A binder at this site on a C40 family peptidase from Comamonadaceae has to match a chemically mixed surface. Aliphatic and aromatic side chains lie among charged and polar groups, spread over helix, strand and loop, and any polar group that a binder covers gives up its contact with water.

Target sequence: MTQAEQIVASARKAIGTKWVHQGRSEDGLDCAGLVIKIGNELGLLDWDIKDYERKASMSAMLDICREHLTEIPRVALQPGDLVVLRFKDTNHIGIIGDYPHGGLSIIHAQATAPRRVGENRFCDDWMKLIGCRLAGCFRFPERVR

The starting design is a helical minibinder of 81 residues: NEFREMVKDLDPYQLELLLQALERIVLGDPEEYEMAAEFLKNFPELAKKNPSVRKAYSVFNEVIRKFSKEEIEKGIDEIRQ

This is the structural model for those sequences.
């Protein structure tokens, strides 16, 4: 399995996990917690942002991503990559998957209904419906060697 | 049952839109009413432009007309299990 396939598979195993502020386990996850849990499980990350407020500024989340991840253009998105979404008052991060009928999906822990990890089609129509915009695209570091 | 029958012809994208709309608009907590209002504002506008969204929007309107909140919650739970 490629690294990208491992990331998507791990994210999909988390589907159904309840949203819990600063959650980092199978008992509960927040949006950053999902990414951190997967990154740590696969040996891709060694950091945590537990002090990160749910309503932290967009620049704080983007700065953390730029420090620990590779920023990529939107056209380079592929399964296993990450997207940062901006809502009016909050930041959100999710993991890109392959979508069964073509395109991309987002696997993410949602603080609003349905308040759990789920998978949605990732597209401009979806972002308009939920009231957000794409703020940045990122890729996990490659495993050494 | 009658909820499954109403949604049976939706493709996975349309079903996903419908379920998320029901979750946000009908089943959301009172503190989330602004997010529900945003979704409710945008849904018909996208339906005008996109036939796939239009189908999901049409079914959404039938579901909220025919079913109680409790019936909708049960129907969603059965589909998502």
């Amino acid at each position: 399995m490629t690294q990208a396939e491992q990331i998507v598979a791990s994210a999909r195993k988390a589907i159904g996990t309840k949203w819990v502020h600063q959650g980092r386990s199978e008992d509960g996850l927040d949006c950053a917690g999902l990414v951190i849990k997967i990154g740590n499980e696969l040996g891709l990350l060694d950091w945590d942002i537990k002090d990160y407020e749910r309503k932290a500024s967009m620049s704080a989340m983007l700065d953390i991503c730029r420090e620990h991840l590779t920023e990529i253009p939107r056209v380079a998105l592929q399964p296993g990559d990450l997207v940062v979404l901006r809502f009016k008052d909050t930041n959100h991060i999710g993991i890109i998957g392959d979508y069964p009928h073509g395109g991309l999906s987002i696997i993410h822990a949602q603080a609003t209904a349905p308040r759990r990890v789920g998978e949605n089609r990732f597209c401009d129509d979806w972002m308009k419906l939920i009231g957000c915009r794409l703020a940045g695209c990122f890729r996990f570091p490659e495993r050494v060697r | 049952n009658e909820f499954r029958e109403m949604v049976k012809d939706l493709d996975p994208y349309q079903l996903e839109l419908l379920l998320q709309a029901l979750e946000r608009i009908v089943l959301g907590d009172p503190e989330e009413y602004e997010m529900a209002a945003e979704f409710l504002k945008n849904f018909p506008e996208l339906a005008k432009k996109n036939p796939s969204v239009r189908k999901a929007y049409s079914v959404f309107n039938e579901v909220i007309r025919k079913f109680s909140k409790e019936e909708i919650e049960k129907g969603i739970d059965e589909i998502r299990q």

Each effect reported here rests on how a prediction rates the modelled interface, so structures and outcomes alike are computed rather than measured.

At the start, binder helix 2 sets Y13 against target R121 and offers hydrogen bonds from Q20 and R24. In the following loop, D29 and E32 pair with target R115, while helix 3 gathers F39, N42, F43 and L46 around target L129. Each step makes one or more replacements in the parent, the best binder design so far, and only a predicted improvement is carried forward.

Y13E, in helix 2, is predicted to be neutral. The tyrosine rests against target R121, and the glutamate keeps that contact while adding a salt bridge. An ion pair may barely repay the cost of stripping water from its two charges. The parent stays as it is.

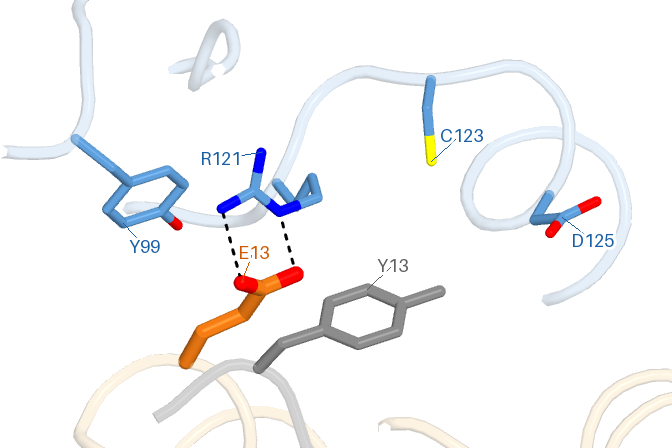
Y13E, with the old side chain in gray, the new one in orange, and target Y99, R121, C123 and D125 in blue. Throughout, dashed lines are the polar contacts of just the one model drawn; the text follows the consensus of the predictions, so the two can differ.

The loop replacements D29K and E32K are together disfavored by the calculation. Both acids form salt bridges with target R115 in the parent, and E32 also lies against target T112. With the lysines, the binder cannot be placed reliably. Repulsion from the arginine is a plausible cause, though the two changes cannot be separated.

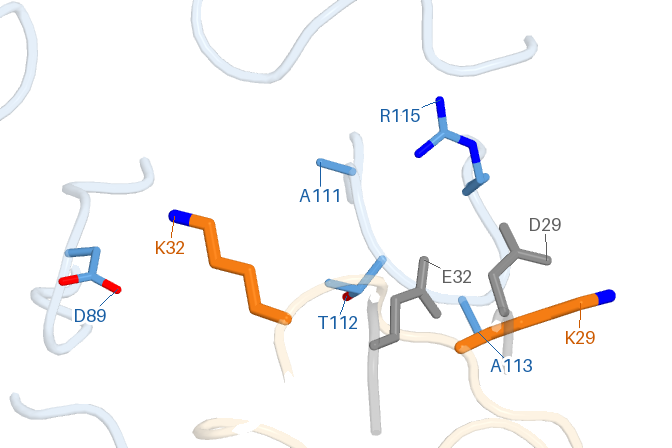
D29K and E32K, shown with target T112, A113 and R115.

Q20R, in helix 2, is predicted to be deleterious. The glutamine hydrogen bonds to target Q110 and N120, whereas the variant has no dependable binding geometry. Arginine is longer and its side chain cannot accept a hydrogen bond, so it may fit poorly between these amides.

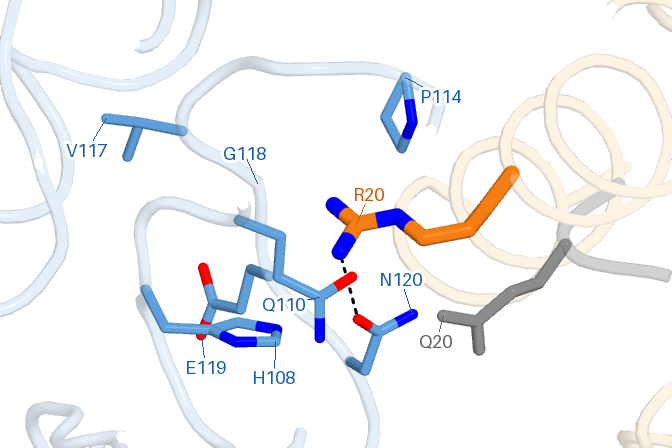
Q20R, shown with target Q110, E119 and N120.

The calculation disfavors E16T with Q20L, both in helix 2. In the parent, E16 only grazes target E119 and N120, while Q20 makes hydrogen bonds that leucine cannot. That loss is a reasonable suspect, but the modelled complex is too uncertain to inspect, and E16T may contribute.

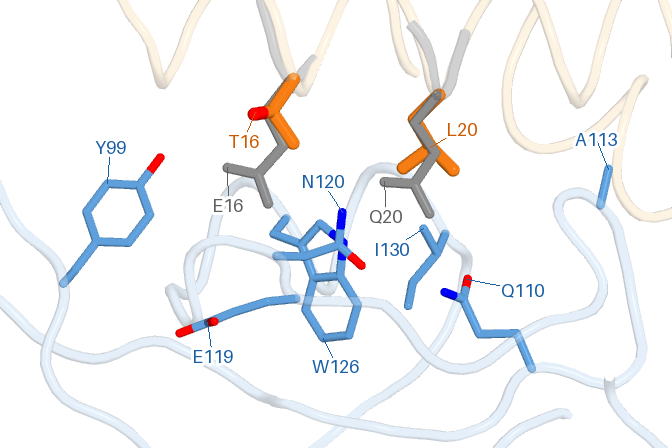
E16T and Q20L, with target Q110, E119, N120 and W126.

V63L, in helix 4, leaves the prediction essentially unchanged. Neither side chain keeps a contact with the target, so this conservative exchange has little apparent means of affecting the interface.

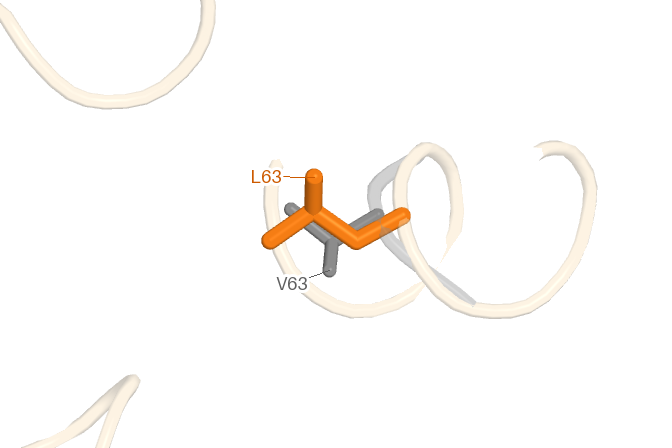
V63L, with no target residue near enough to draw.

On its own, the loop replacement E32N is predicted to be deleterious. Glutamate touches target T112 and pairs with target R115; with the shorter, uncharged asparagine, the binder's placement becomes uncertain. This step isolates position 32 and suggests that its charge, its reach or both matter.

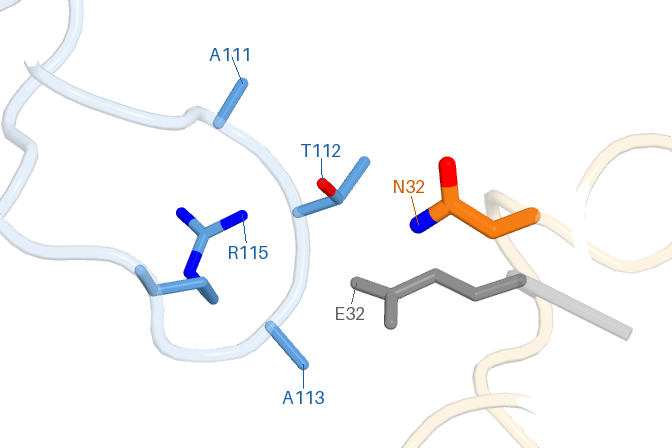
E32N beside target A111, T112, A113 and R115.

E16D in helix 2 and N50H in a loop come out neutral as a pair. Both turn marginal contacts into hydrogen bonds, D16 with target N120 and H50 with target D125. Meanwhile binder Q20 loses its bond to target Q110, which may offset the gains. Neither replacement is kept.

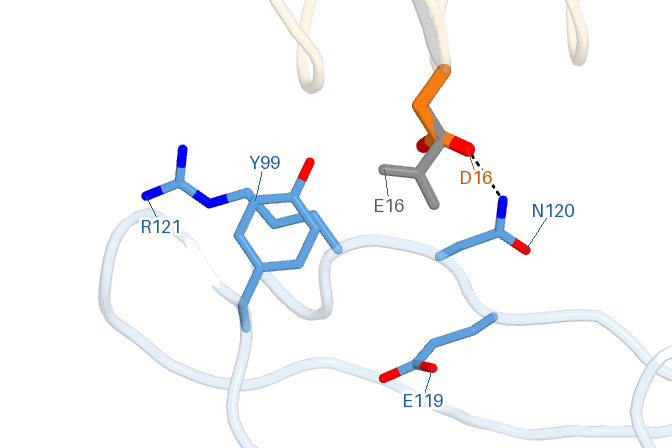
E16D, shown with target Y99, E119, N120 and R121.

R24Y in helix 2, combined with V53S in helix 4, is disfavored by the calculation. The parent's R24 hydrogen bonds to target Q110, V53 has no lasting target contact, and the variant yields no trustworthy complex. The ring may fit poorly, or serine may weaken the binder's own packing; this step cannot tell which.

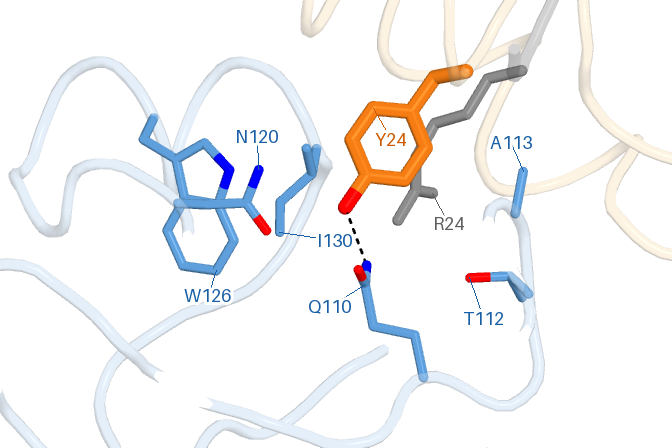
R24Y, with target Q110, T112, A113 and I130.

L17A in helix 2 and F39Q in helix 3 are jointly predicted to be deleterious. In the parent, F39 leans on target L129 and L17 just reaches it. The variant does not settle convincingly on the target, perhaps because both replacements remove nonpolar surface around that leucine. The starting design is still the parent.

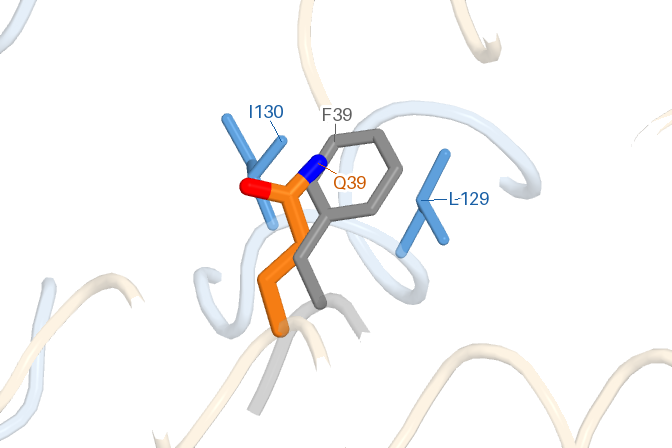
F39Q, shown with target L129 and I130.

Y13W, in helix 2, is strongly favored by the calculation. Where tyrosine lies against target R121 alone, tryptophan also reaches target C123 and W126. Elsewhere, binder E16 comes against target R121 and binder N42 gains a hydrogen bond to the backbone of target L129, while binder Q20 loses its bond to target Q110. The larger ring probably covers this patch more fully, something the glutamate tried here could not do. This design becomes the parent.

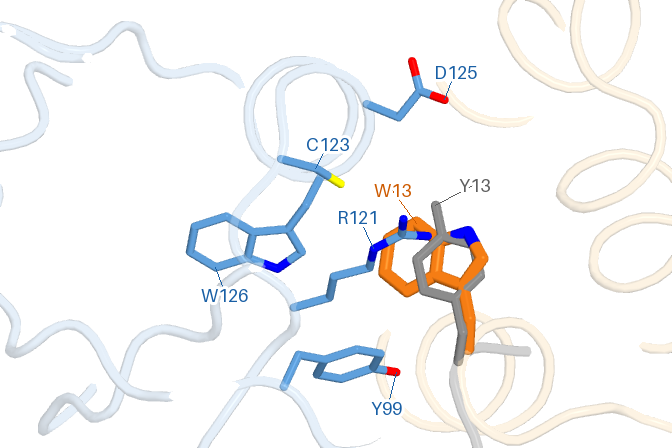
Y13W among target R121, C123 and W126.

The loop replacement D29N is predicted to make no real difference. The salt bridge to target R115 dwindles to a glancing contact. Set beside E32N, this suggests that position 29 is the more dispensable acid, although the two were tried in different parents. D29 stays.

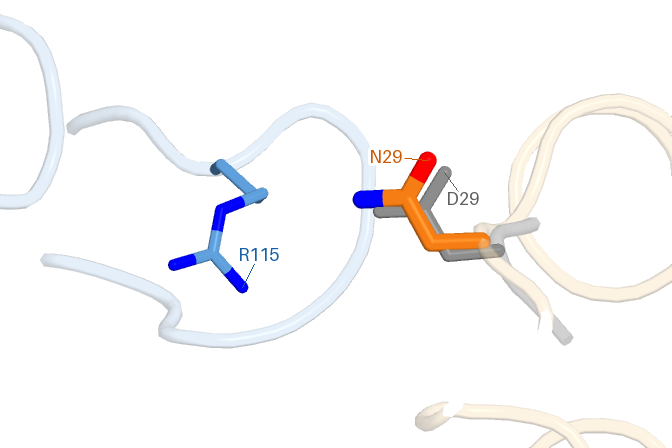
D29N beside target R115.

R24T in helix 2 and M35F in helix 3 are together predicted to be beneficial. R24, which in this parent rests on target I130, gives way to a threonine that just brushes target A113. F35 keeps the methionine's contact with target T112 and takes up I130 as well. Binder E16, E23 and L46 lose contact with target R121, P114 and L129, respectively. A rigid nonpolar ring may suit the isoleucine better than a flexible charged chain does, but neither replacement can be credited alone. Both enter the parent.

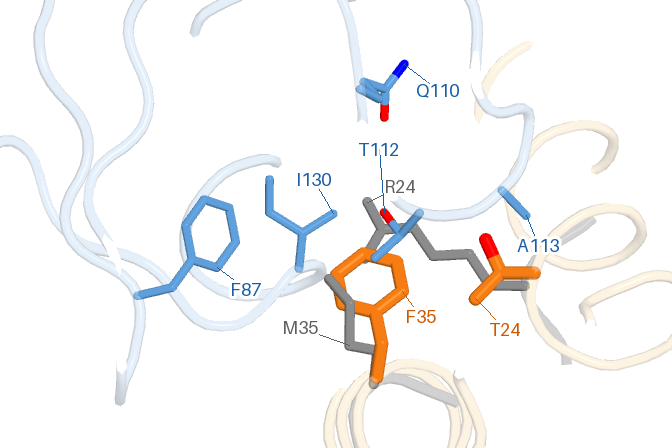
R24T and M35F, with target F87, T112, A113 and I130.

The calculation is indifferent to K55A with S58D, both in helix 4. Neither position engages the target steadily before or after, and the parent is unchanged.

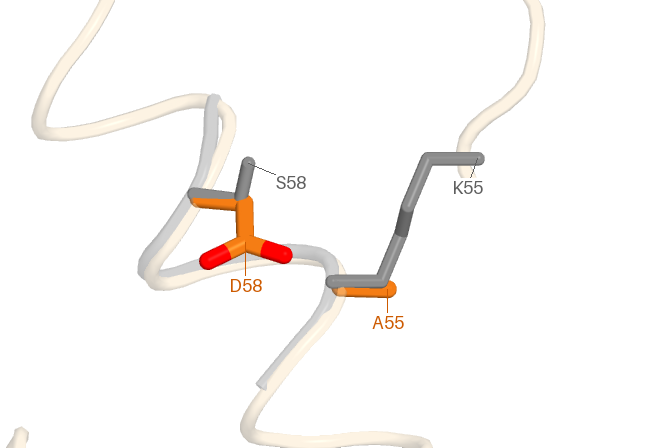
K55A and S58D, with no target residue within drawing range.

E32H in the loop, with N42D in helix 3, is strongly disfavored. Histidine still touches target T112 but lacks the glutamate's salt bridge to target R115 and its hydrogen bond to the backbone of target A113. Aspartate loses the asparagine's bonds to the backbone of target K128 and L129, probably because it has no amide to donate to carbonyl oxygens. A new salt bridge from binder E31 to target R115 does not make up the difference. Either set of losses could dominate.

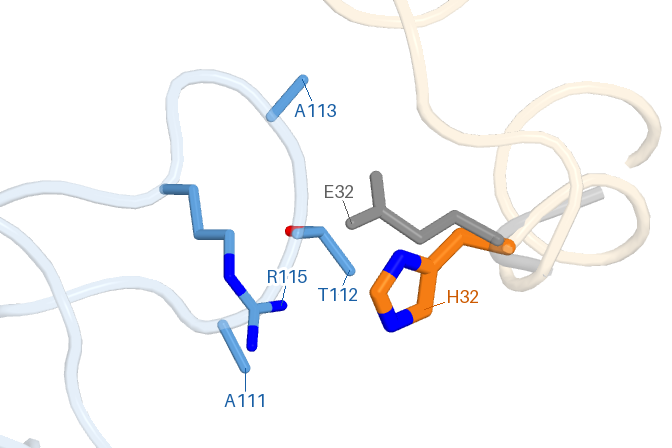
E32H, shown with target T112, A113 and R115.

D29E in the loop and L46F in helix 3 are predicted to be highly deleterious as a pair. Position 29 only skims target R115 with either acid. F46 extends the leucine's contact with target D125 to target W126 and L129, but binder W13 loses target C123 and W126, and binder P12 leaves target H101. New contacts from binder W13, Q20 and E23 to target Y99, N120 and P114, respectively, do not compensate. One reading is that the bulkier ring shifts the binder and unseats its tryptophan, though L46F is not tested alone.

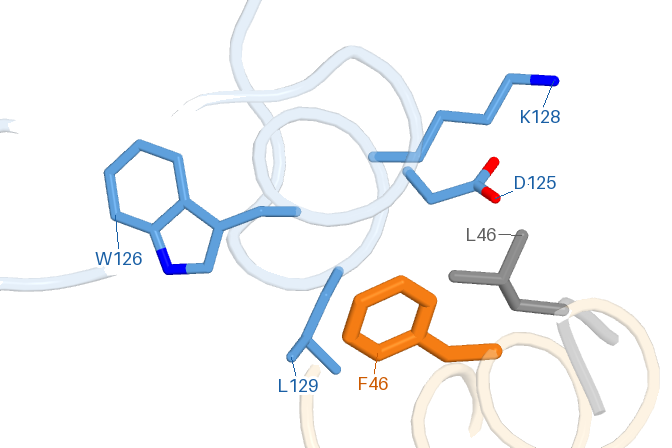
L46F, with target D125, W126, K128 and L129.

The calculation favors P12Y in helix 2 together with E32D in the loop. Proline touches only target H101, whereas tyrosine lies along target Y99, P100 and H101, and binder E16 now meets Y99 too. Aspartate retains the contact with target T112 and the salt bridge to target R115, giving up the backbone bond to target A113. The wider aromatic contact may explain the gain, but the replacements are not separated. The shorter acid is at least tolerated, which suggests that E32N suffered mainly from lost charge. Both pass into the parent.

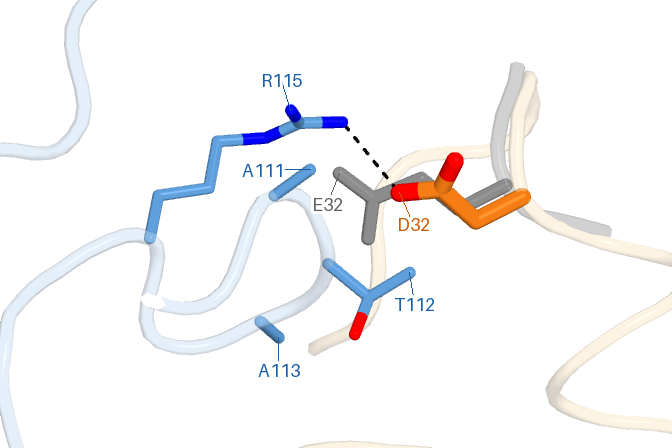
E32D beside target A111, T112, A113 and R115.

N61L in helix 4 and S68T in a loop are predicted to be neutral. Old and new side chains alike make no persistent contact with the target, and the pair is not carried forward.

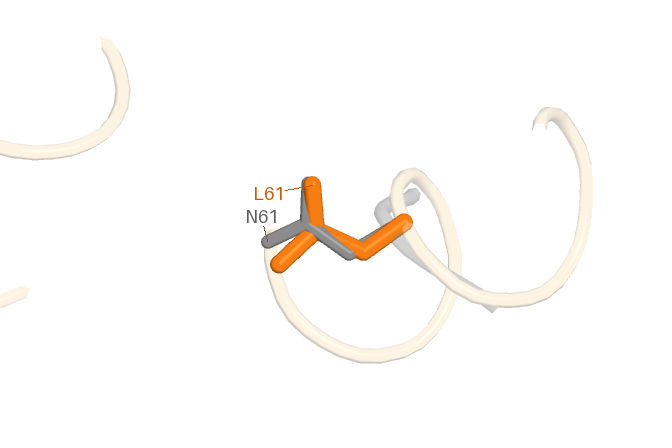
N61L, with no target residue close enough to show.

F39L in helix 3, with V53I in helix 4, is neither favored nor disfavored. Leucine covers target L129 and I130 as phenylalanine does, and I53 reaches target D125. Binder E31, D32 and L46 pick up contacts with target R115, A113 and K128, respectively, while binder E16 no longer rests on target Y99. The added contacts bring no net gain, for reasons they do not themselves explain. Position 39 may need nonpolar bulk more than aromaticity. The parent is retained.

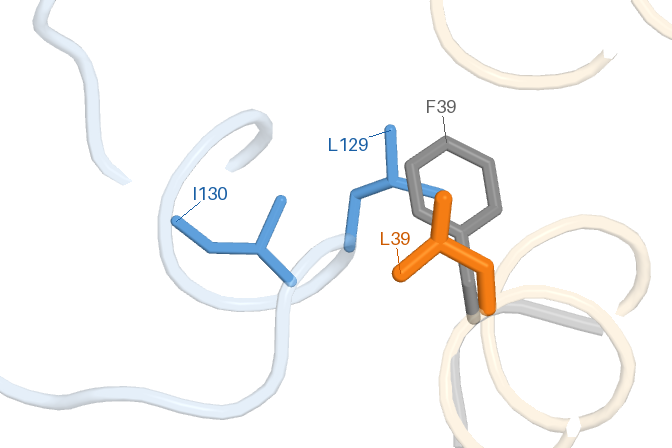
F39L, shown with target L129 and I130.

The best design overall carries P12Y, Y13W, R24T, E32D and M35F. Its interface is modelled with confidence, and the calculation strongly favors it over the start.

Its sequence is: NEFREMVKDLDYWQLELLLQALETIVLGDPEDYEFAAEFLKNFPELAKKNPSVRKAYSVFNEVIRKFSKEEIEKGIDEIRQ

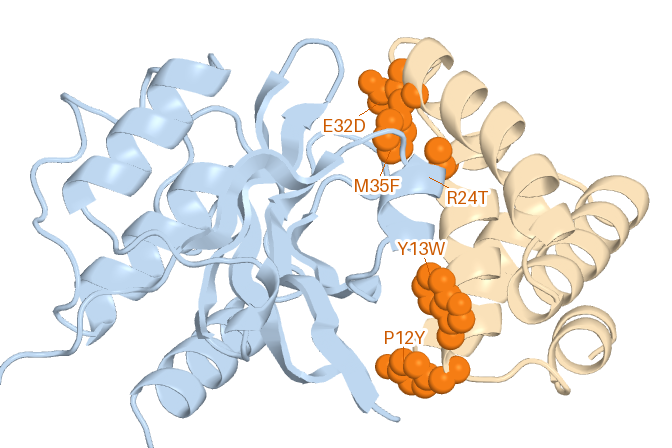
The whole final complex, with the target in pale blue, the binder in pale orange and the side chains that differ from the start as orange spheres.

Against this target, the predictions favor large aromatic side chains on binder helix 2. The clearest case is tryptophan at 13, spanning target R121, C123 and W126. Tyrosine at 12, along target Y99 to H101, and phenylalanine at 35 in helix 3, on target T112 and I130, are each supported as part of a pair, the latter alongside threonine at 24. Nonpolar side chains at binder positions 39 and 43 cover target L129, and leucine appears to serve as well as phenylalanine at 39.

Around this packing, the predictions favor an acid at binder position 32 facing target R115, an asparagine at 42 to bond with the backbone of target K128 and L129, and a glutamine at 20, which in the best design hydrogen bonds to target W126. They argue against removing the charge at 32 or placing arginine at 20. On the evidence of paired replacements, they also caution against lysines in the acidic loop, leucine at 20, tyrosine at 24, a polar residue at 39, an acid at 42 and a bulky ring at 46. Replacements confined to helix 4 and the adjoining loop offer no predicted gain, and an added salt bridge or hydrogen bond does not by itself ensure one.